Engineer: The target is an anti-sigma factor antagonist from Dactylosporangium, possibly a single domain of it: MNSDRRSGSGLTITAAAGPGGVVLVASGALDYHSSEHFAAAVNEAFADGAAELVAELSALSYCDSSGVAALVRAHKQAMREGRRFVVRNPDTTLSRVLALTGLDSVLTIEH

The starting binder is a nanobody, numbered sequentially along its chain: QVQLQESGGGLVQAGGSLRLSCAASGRISSSSIMAWFRQTPGKEREFVAAISWSGGLLLYADSVKGRLTISRGNAKNTVSLQMNVLKPDDTAVYYCAAIEPEPGEPSVYWGQGTQVTVSS

Backbone model:
Amino acid sequence: MNSDRRSGSGLTITAAAGPGGVVLVASGALDYHSSEHFAAAVNEAFADGAAELVAELSALSYCDSSGVAALVRAHKQAMREGRRFVVRNPDTTLSRVLALTGLDSVLTIEH
Amino acid sequence: QVQLQESGGGLVQAGGSLRLSCAASGRISSSSIMAWFRQTPGKEREFVAAISWSGGLLLYADSVKGRLTISRGNAKNTVSLQMNVLKPDDTAVYYCAAIEPEPGEPSVYWGQGTQVTVSS
Repeated sequence: MNSDRRSGSGLTITAAAGPGGVVLVASGALDYHSSEHFAAAVNEAFADGAAELVAELSALSYCDSSGVAALVRAHKQAMREGRRFVVRNPDTTLSRVLALTGLDSVLTIEH
Repeated sequence: QVQLQESGGGLVQAGGSLRLSCAASGRISSSSIMAWFRQTPGKEREFVAAISWSGGLLLYADSVKGRLTISRGNAKNTVSLQMNVLKPDDTAVYYCAAIEPEPGEPSVYWGQGTQVTVSS
């Protein structure tokens, strides 16, 4: 298993083919230190022509306000470019934050 | 461990403006989400707007987009809600909240609320 316990921050993103485009499997922490790494992966997928981008979060161990902001930015970029962005398998903590902020009615969330 | 104090509510005519402030004391992490909610009698609290101390989060409920603006205030540990073009439907108690991500379930801290009344 790829270790994502690097000191400071650690986010590992693996891109895989999905039914409508690309699945980004994220593991480790999506936080202030890693949010630009996530954004770059999103940009690459859309630049390569993906019509749909899935952020698979089942292996994500931590997500704070910077991570939430990164998810929102990906959503907004998808809207601007006529693409779909899907958040898949957020954990209990993230799901509750999304519900409190009303983002569960804005983002497309799957389980 | 976080205490929140709202100010700036009051009575205003429809079409008018108010500026709400929320001062936070105690420890607020850079990963925190600061938010405004509102509540009318007999209804659940409704999300209005959110901002992060860092990380670029800025969110609005659809019902308030273009009319209400959340920002960090000029004073330390303060968030503000600028409320323009107010409608009678905006009448509510407005609460400031601090949402701290934590394993399991986030911690949510609430202020005491400030009344906003918009008369026609």

Where does it sit?

Analyst: On a largely helical surface. The target offers hydrophobic V68, A69, V72, V97, L100 and L103, alongside S65, T93, R96, T101 and a loop running from S61 to D64. The binder's CDR1 meets D64 and S65, CDR2 covers V68, A69 and V72, framework F47 touches T101, and CDR3 reaches from D64 to L100. All structures and binding changes here are computed, not observed.

Engineer: With the start as the reference, what does P101→N do in CDR3?

Analyst: The mutant is predicted to bind more weakly. Proline rests against the target's D64, while asparagine yields no reliable pose. Replacing a nonpolar ring with a flexible polar group may unsettle the loop.

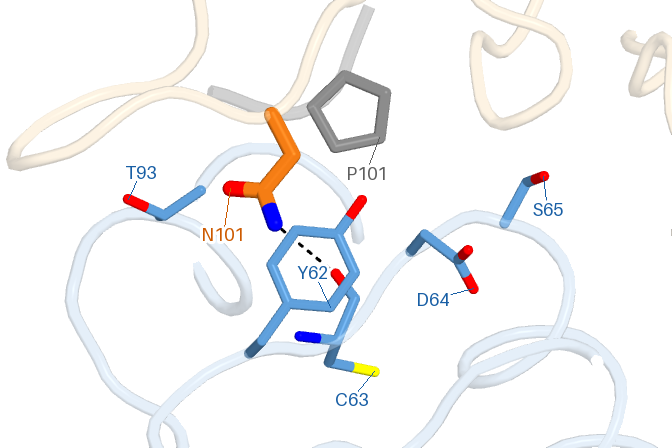
P101→N near target Y62, C63, D64, S65 and T93, with the old side chain gray, the new one orange and the target's residues blue. In every panel, a dashed line is a polar contact in that particular model; the description keeps to bonds found in a majority of the models.

Engineer: And P103→E in the same loop?

Analyst: Predicted affinity falls sharply. The proline only grazes the target's T93, and the mutant cannot be placed with confidence. So slight a contact explains little, but proline restricts the backbone and may hold CDR3 in shape.

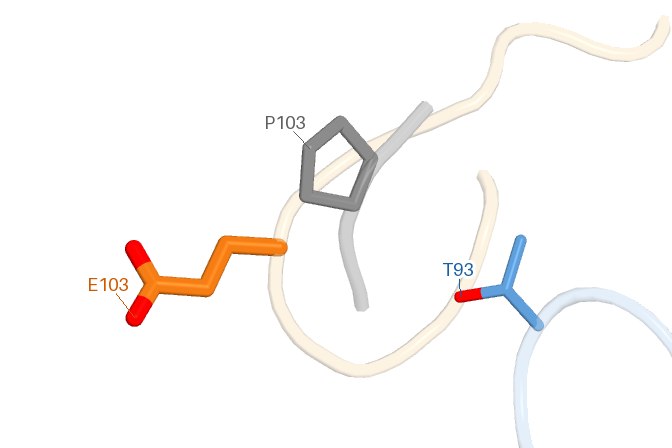
P103→E beside target T93.

Engineer: What about P106→V?

Analyst: It is predicted to bind more tightly and becomes the reference. Valine lies against the target's T93, R96 and V97, as proline does, but its surroundings shift. Binder P103 now meets target Y62, and binder S31 gains a backbone-to-backbone hydrogen bond with target S65. A backbone hydrogen bond to T93 is lost at binder E102 and gained at E105. Valine may let the loop settle better while still covering the patch.

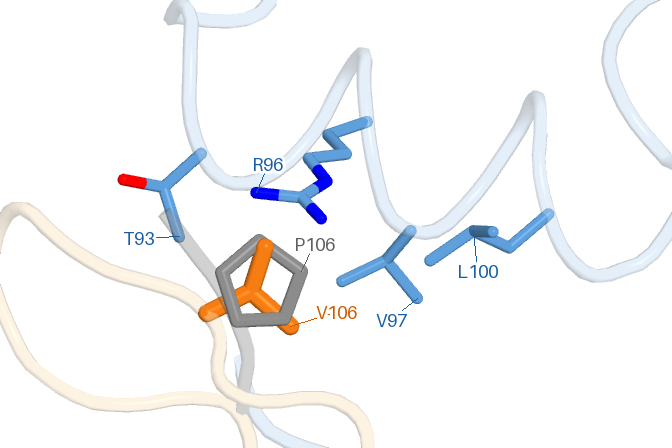
P106→V among target T93, R96, V97 and L100.

Engineer: How does S31→V fare in CDR1?

Analyst: It scores below the reference. Serine hydrogen-bonds to the target's D64 and, through backbone atoms, to S65. Valine still touches D64 but loses those bonds, and binder P101 also loses contact with D64. A hydroxyl probably suits this acidic spot better than a methyl group.

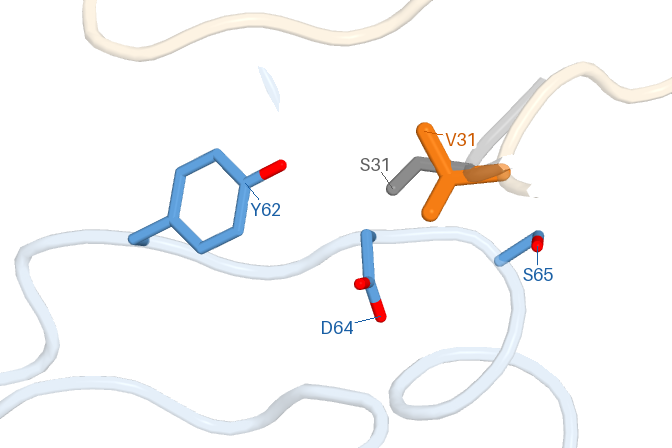
S31→V near target Y62, D64 and S65.

Engineer: What happens with P103→S?

Analyst: The swap is predicted to be very damaging. In the reference, the proline leans on the target's Y62, whereas serine gives no dependable pose. Since a small neutral residue and glutamate both fare badly, the ring itself seems to matter.

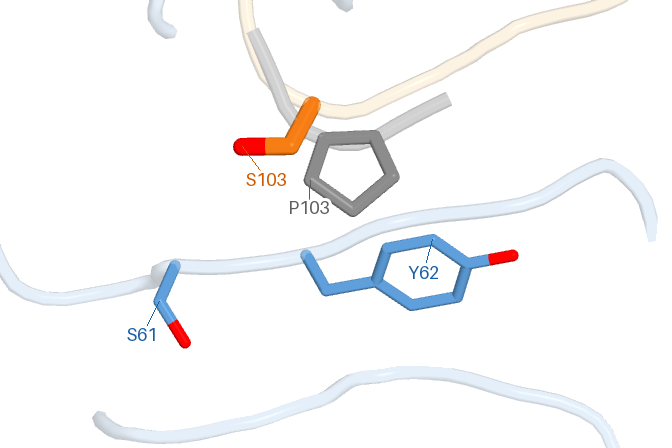
P103→S near target S61 and Y62.

Engineer: And P101→K?

Analyst: This mutant scores far below the reference. Lysine might seem a natural partner for the target's D64, which proline touches, yet no trustworthy complex emerges. As with asparagine, a polar tip may be a poor fit here, even with a complementary charge.

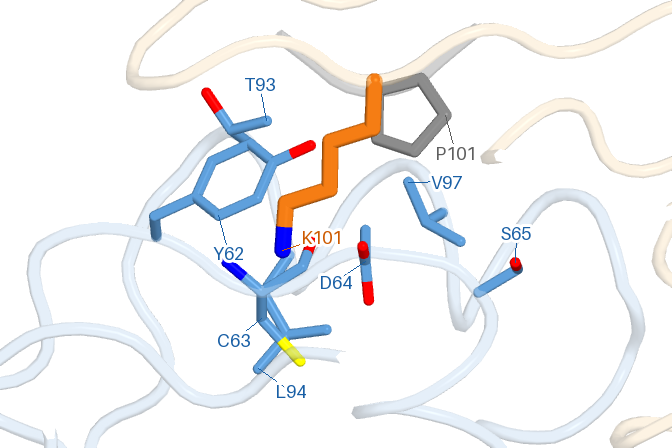
P101→K, laid onto the earlier design's pose, near target Y62, C63, D64, S65, T93, L94 and V97.

Engineer: What does I99→E do at the base of CDR3?

Analyst: Predicted affinity drops steeply. Isoleucine sits against the target's L100, and with glutamate the binding arrangement is uncertain. Burying a carboxylate beside leucine would mean shedding water with little in return.

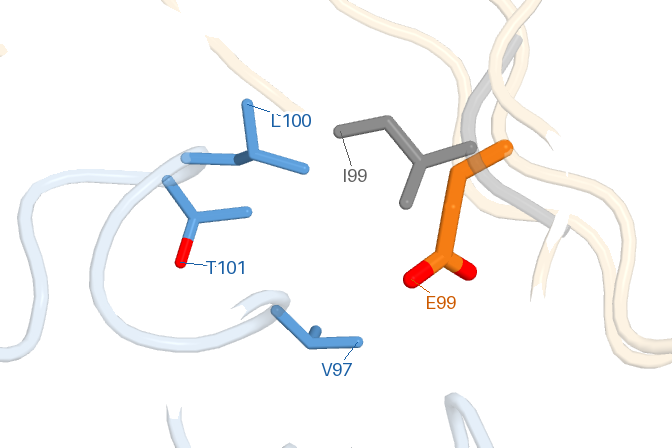
I99→E, laid onto the earlier design's pose, near target V97, L100 and T101.

Engineer: How about E105→S in CDR3?

Analyst: It is predicted to be advantageous, so the reference now carries P106→V + E105→S. Both residues make a backbone hydrogen bond to the target's T93, and the contacts do not explain the gain. Less bulk or less charge could be responsible.

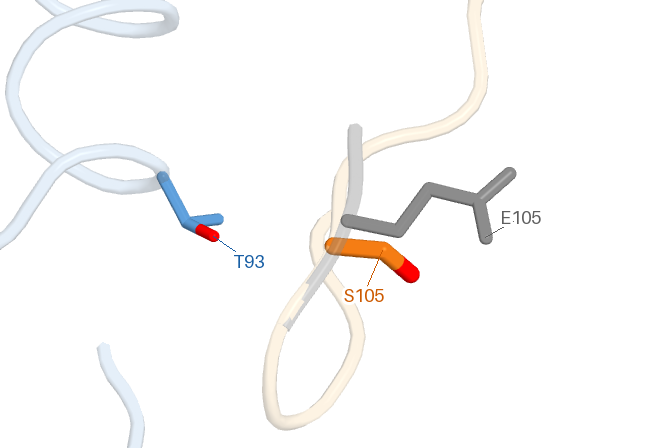
E105→S beside target T93.

Engineer: Over in CDR2, what does L57→F do?

Analyst: The mutant is predicted to bind much more weakly. Leucine nestles against the target's V68, A69 and V72, while phenylalanine keeps V68 and A69 but loses V72. A new hydrogen bond from binder S54 to target S66 does not make up for the change. The flat ring probably fits this helix less well than a branched chain.

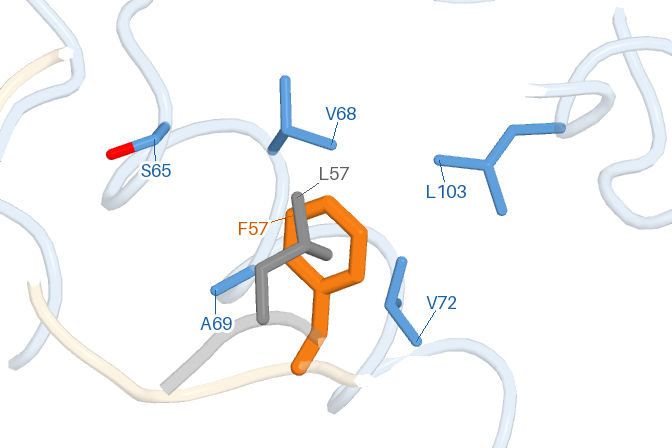
L57→F near target S65, V68, A69, V72 and L103.

Engineer: And S52→E, also in CDR2?

Analyst: It scores well below the reference, by a wide margin. Serine just brushes the target's S65, and glutamate leaves the pose unresolved. There may be no room for a longer, charged side chain.

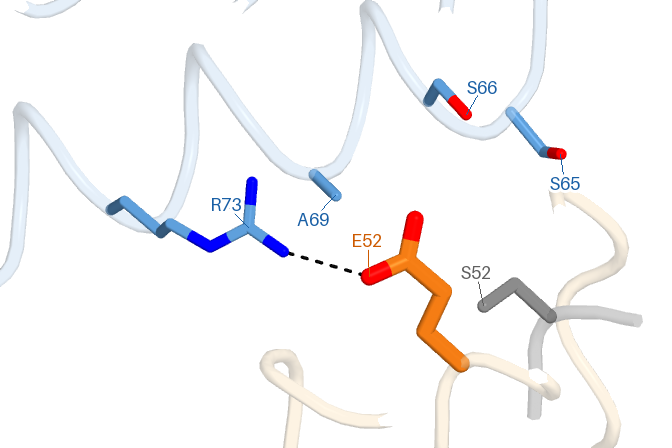
S52→E near target S65, S66, A69 and R73.

Engineer: What about V108→W, late in CDR3?

Analyst: Predicted affinity falls a long way. Valine makes only glancing contact with the target's R96 and L100. Tryptophan could in principle cover more of them, but no convincing pose results. Its bulk may crowd the interface or distort the loop.

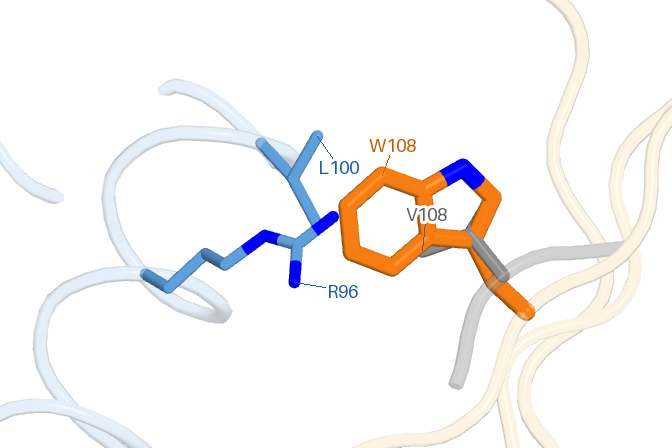
V108→W, laid onto the earlier design's pose, near target R96 and L100.

Engineer: How does V106→T compare?

Analyst: It is predicted to be tolerated, with essentially no change, and valine stays. Threonine keeps the contact with the target's V97 and gives up valine's snug fit against T93 and R96, but hydrogen-bonds to the T93 backbone. These effects may cancel. The two residues share a small, branched shape, which could be what suits this position.

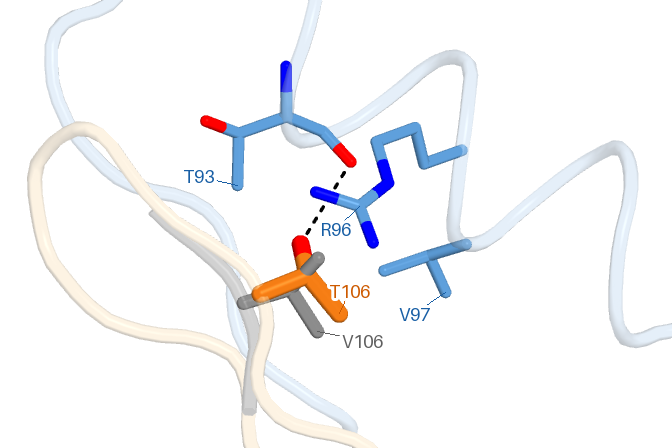
V106→T beside target T93, R96 and V97.

Engineer: And L57→Y?

Analyst: That swap is predicted to be severely damaging. In place of leucine's fit against the target's V68, A69 and V72, there is no well-defined pose. Together with phenylalanine, this suggests that aromatic rings are the wrong shape here.

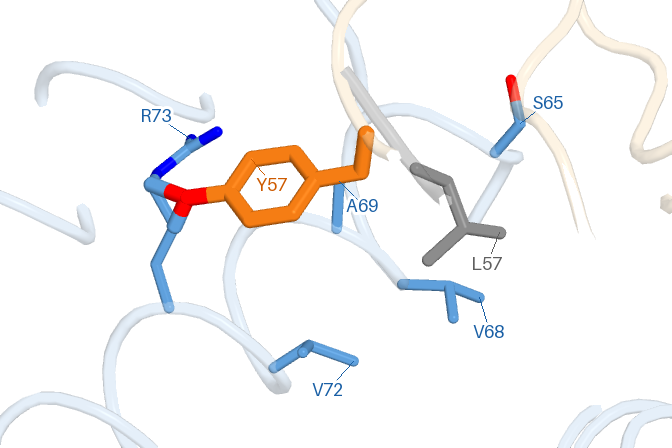
L57→Y near target S65, V68, A69, V72 and R73.

Engineer: What does S32→D do in CDR1?

Analyst: Predicted affinity is about level, and the reference keeps serine. A backbone hydrogen bond to the target's S65 gives way to a faint contact with the same residue. That bond appears dispensable, and the side chain probably has little to do with the target.

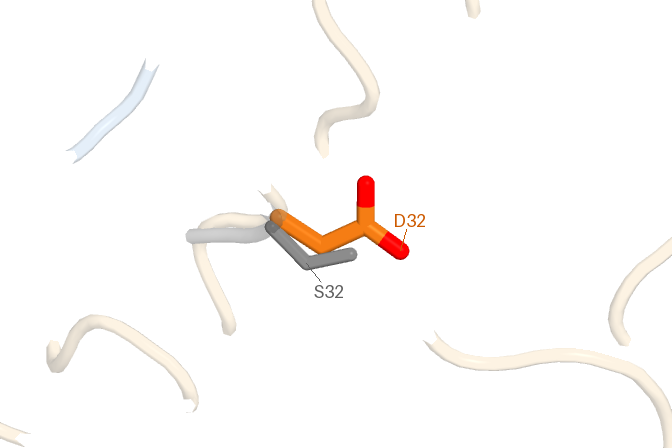
S32→D, with no target residue close enough to be drawn.

Engineer: How does G55→Y fare in CDR2?

Analyst: It is predicted to bind more weakly. Glycine has no lasting contact with the target, and tyrosine only skims its S66. The ring gains little, and the loop may need a backbone conformation that glycine adopts more easily.

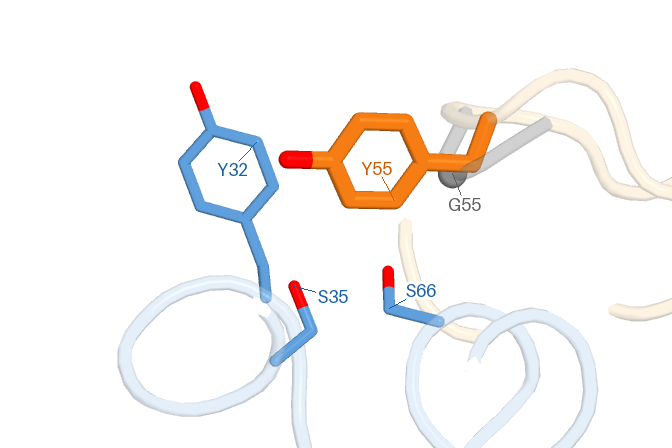
G55→Y near target Y32, S35 and S66.

Engineer: And P101→F?

Analyst: It scores far above the reference and replaces it. Proline touches the target's D64 and makes a backbone hydrogen bond to Y62. Phenylalanine drops that bond but spreads across Y62, C63, D64, S65 and V97. Elsewhere, binder S54 meets target Y32 and binder G55 makes a backbone hydrogen bond to target R73, while binder I99 loses contact with L100. The large nonpolar ring seems to fill a space between the target's loop and helix that proline underfills and that suits neither asparagine nor lysine.

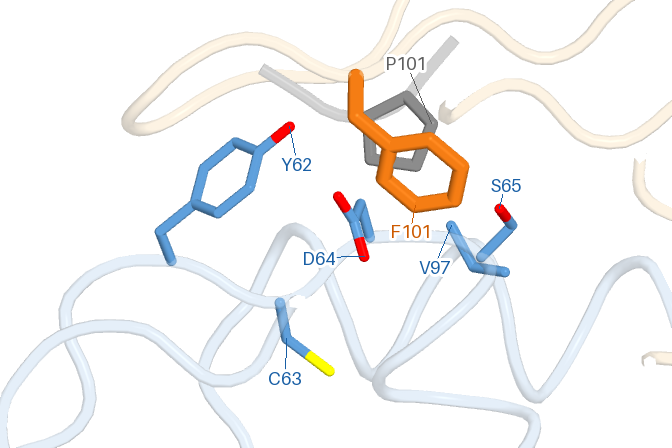
P101→F among target Y62, C63, D64, S65 and V97.

Engineer: Which design comes out best overall?

Analyst: The one carrying P101→F + E105→S + P106→V. It is predicted to bind far more tightly than the start, with a confidently modelled interface. Its sequence is: QVQLQESGGGLVQAGGSLRLSCAASGRISSSSIMAWFRQTPGKEREFVAAISWSGGLLLYADSVKGRLTISRGNAKNTVSLQMNVLKPDDTAVYYCAAIEFEPGSVSVYWGQGTQVTVSS

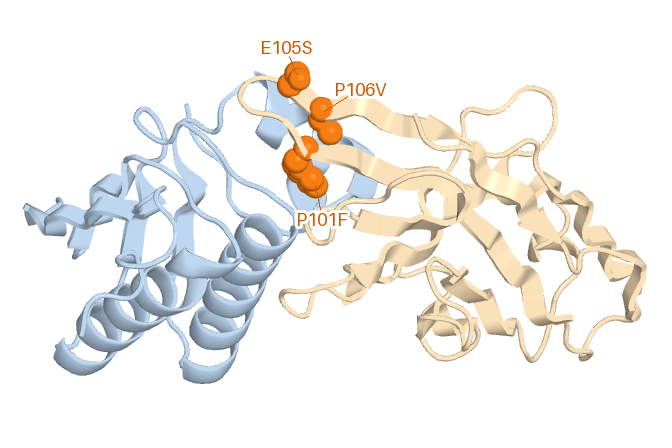
The whole final complex, with the target pale blue, the binder pale orange and the side chains that differ from the start as orange spheres.

Engineer: So what does this target want from a binder?

Analyst: The predictions favor a large aromatic residue at binder position 101, spanning the target's Y62 to S65 and V97. They favor a small, branched residue at 106 against target V97, leucine at 57 against V68 and A69, and serine at 31 beside D64 and S65. In CDR3 they also prefer proline at 103, next to target Y62, and serine over glutamate at 105, with backbone hydrogen bonds tying the loop to target T93.

Binder I33, F37, F47 and L59 add nonpolar cover over the target's S65, L100, T101, V72 and L103, although no swap tests them.

On the binder, the predictions argue against asparagine or lysine at 101, glutamate at 52, 99 or 103, serine at 103, valine at 31, and the aromatic rings tried at 55, 57 and 108. Added bulk appears to help only where the target has a space of matching shape.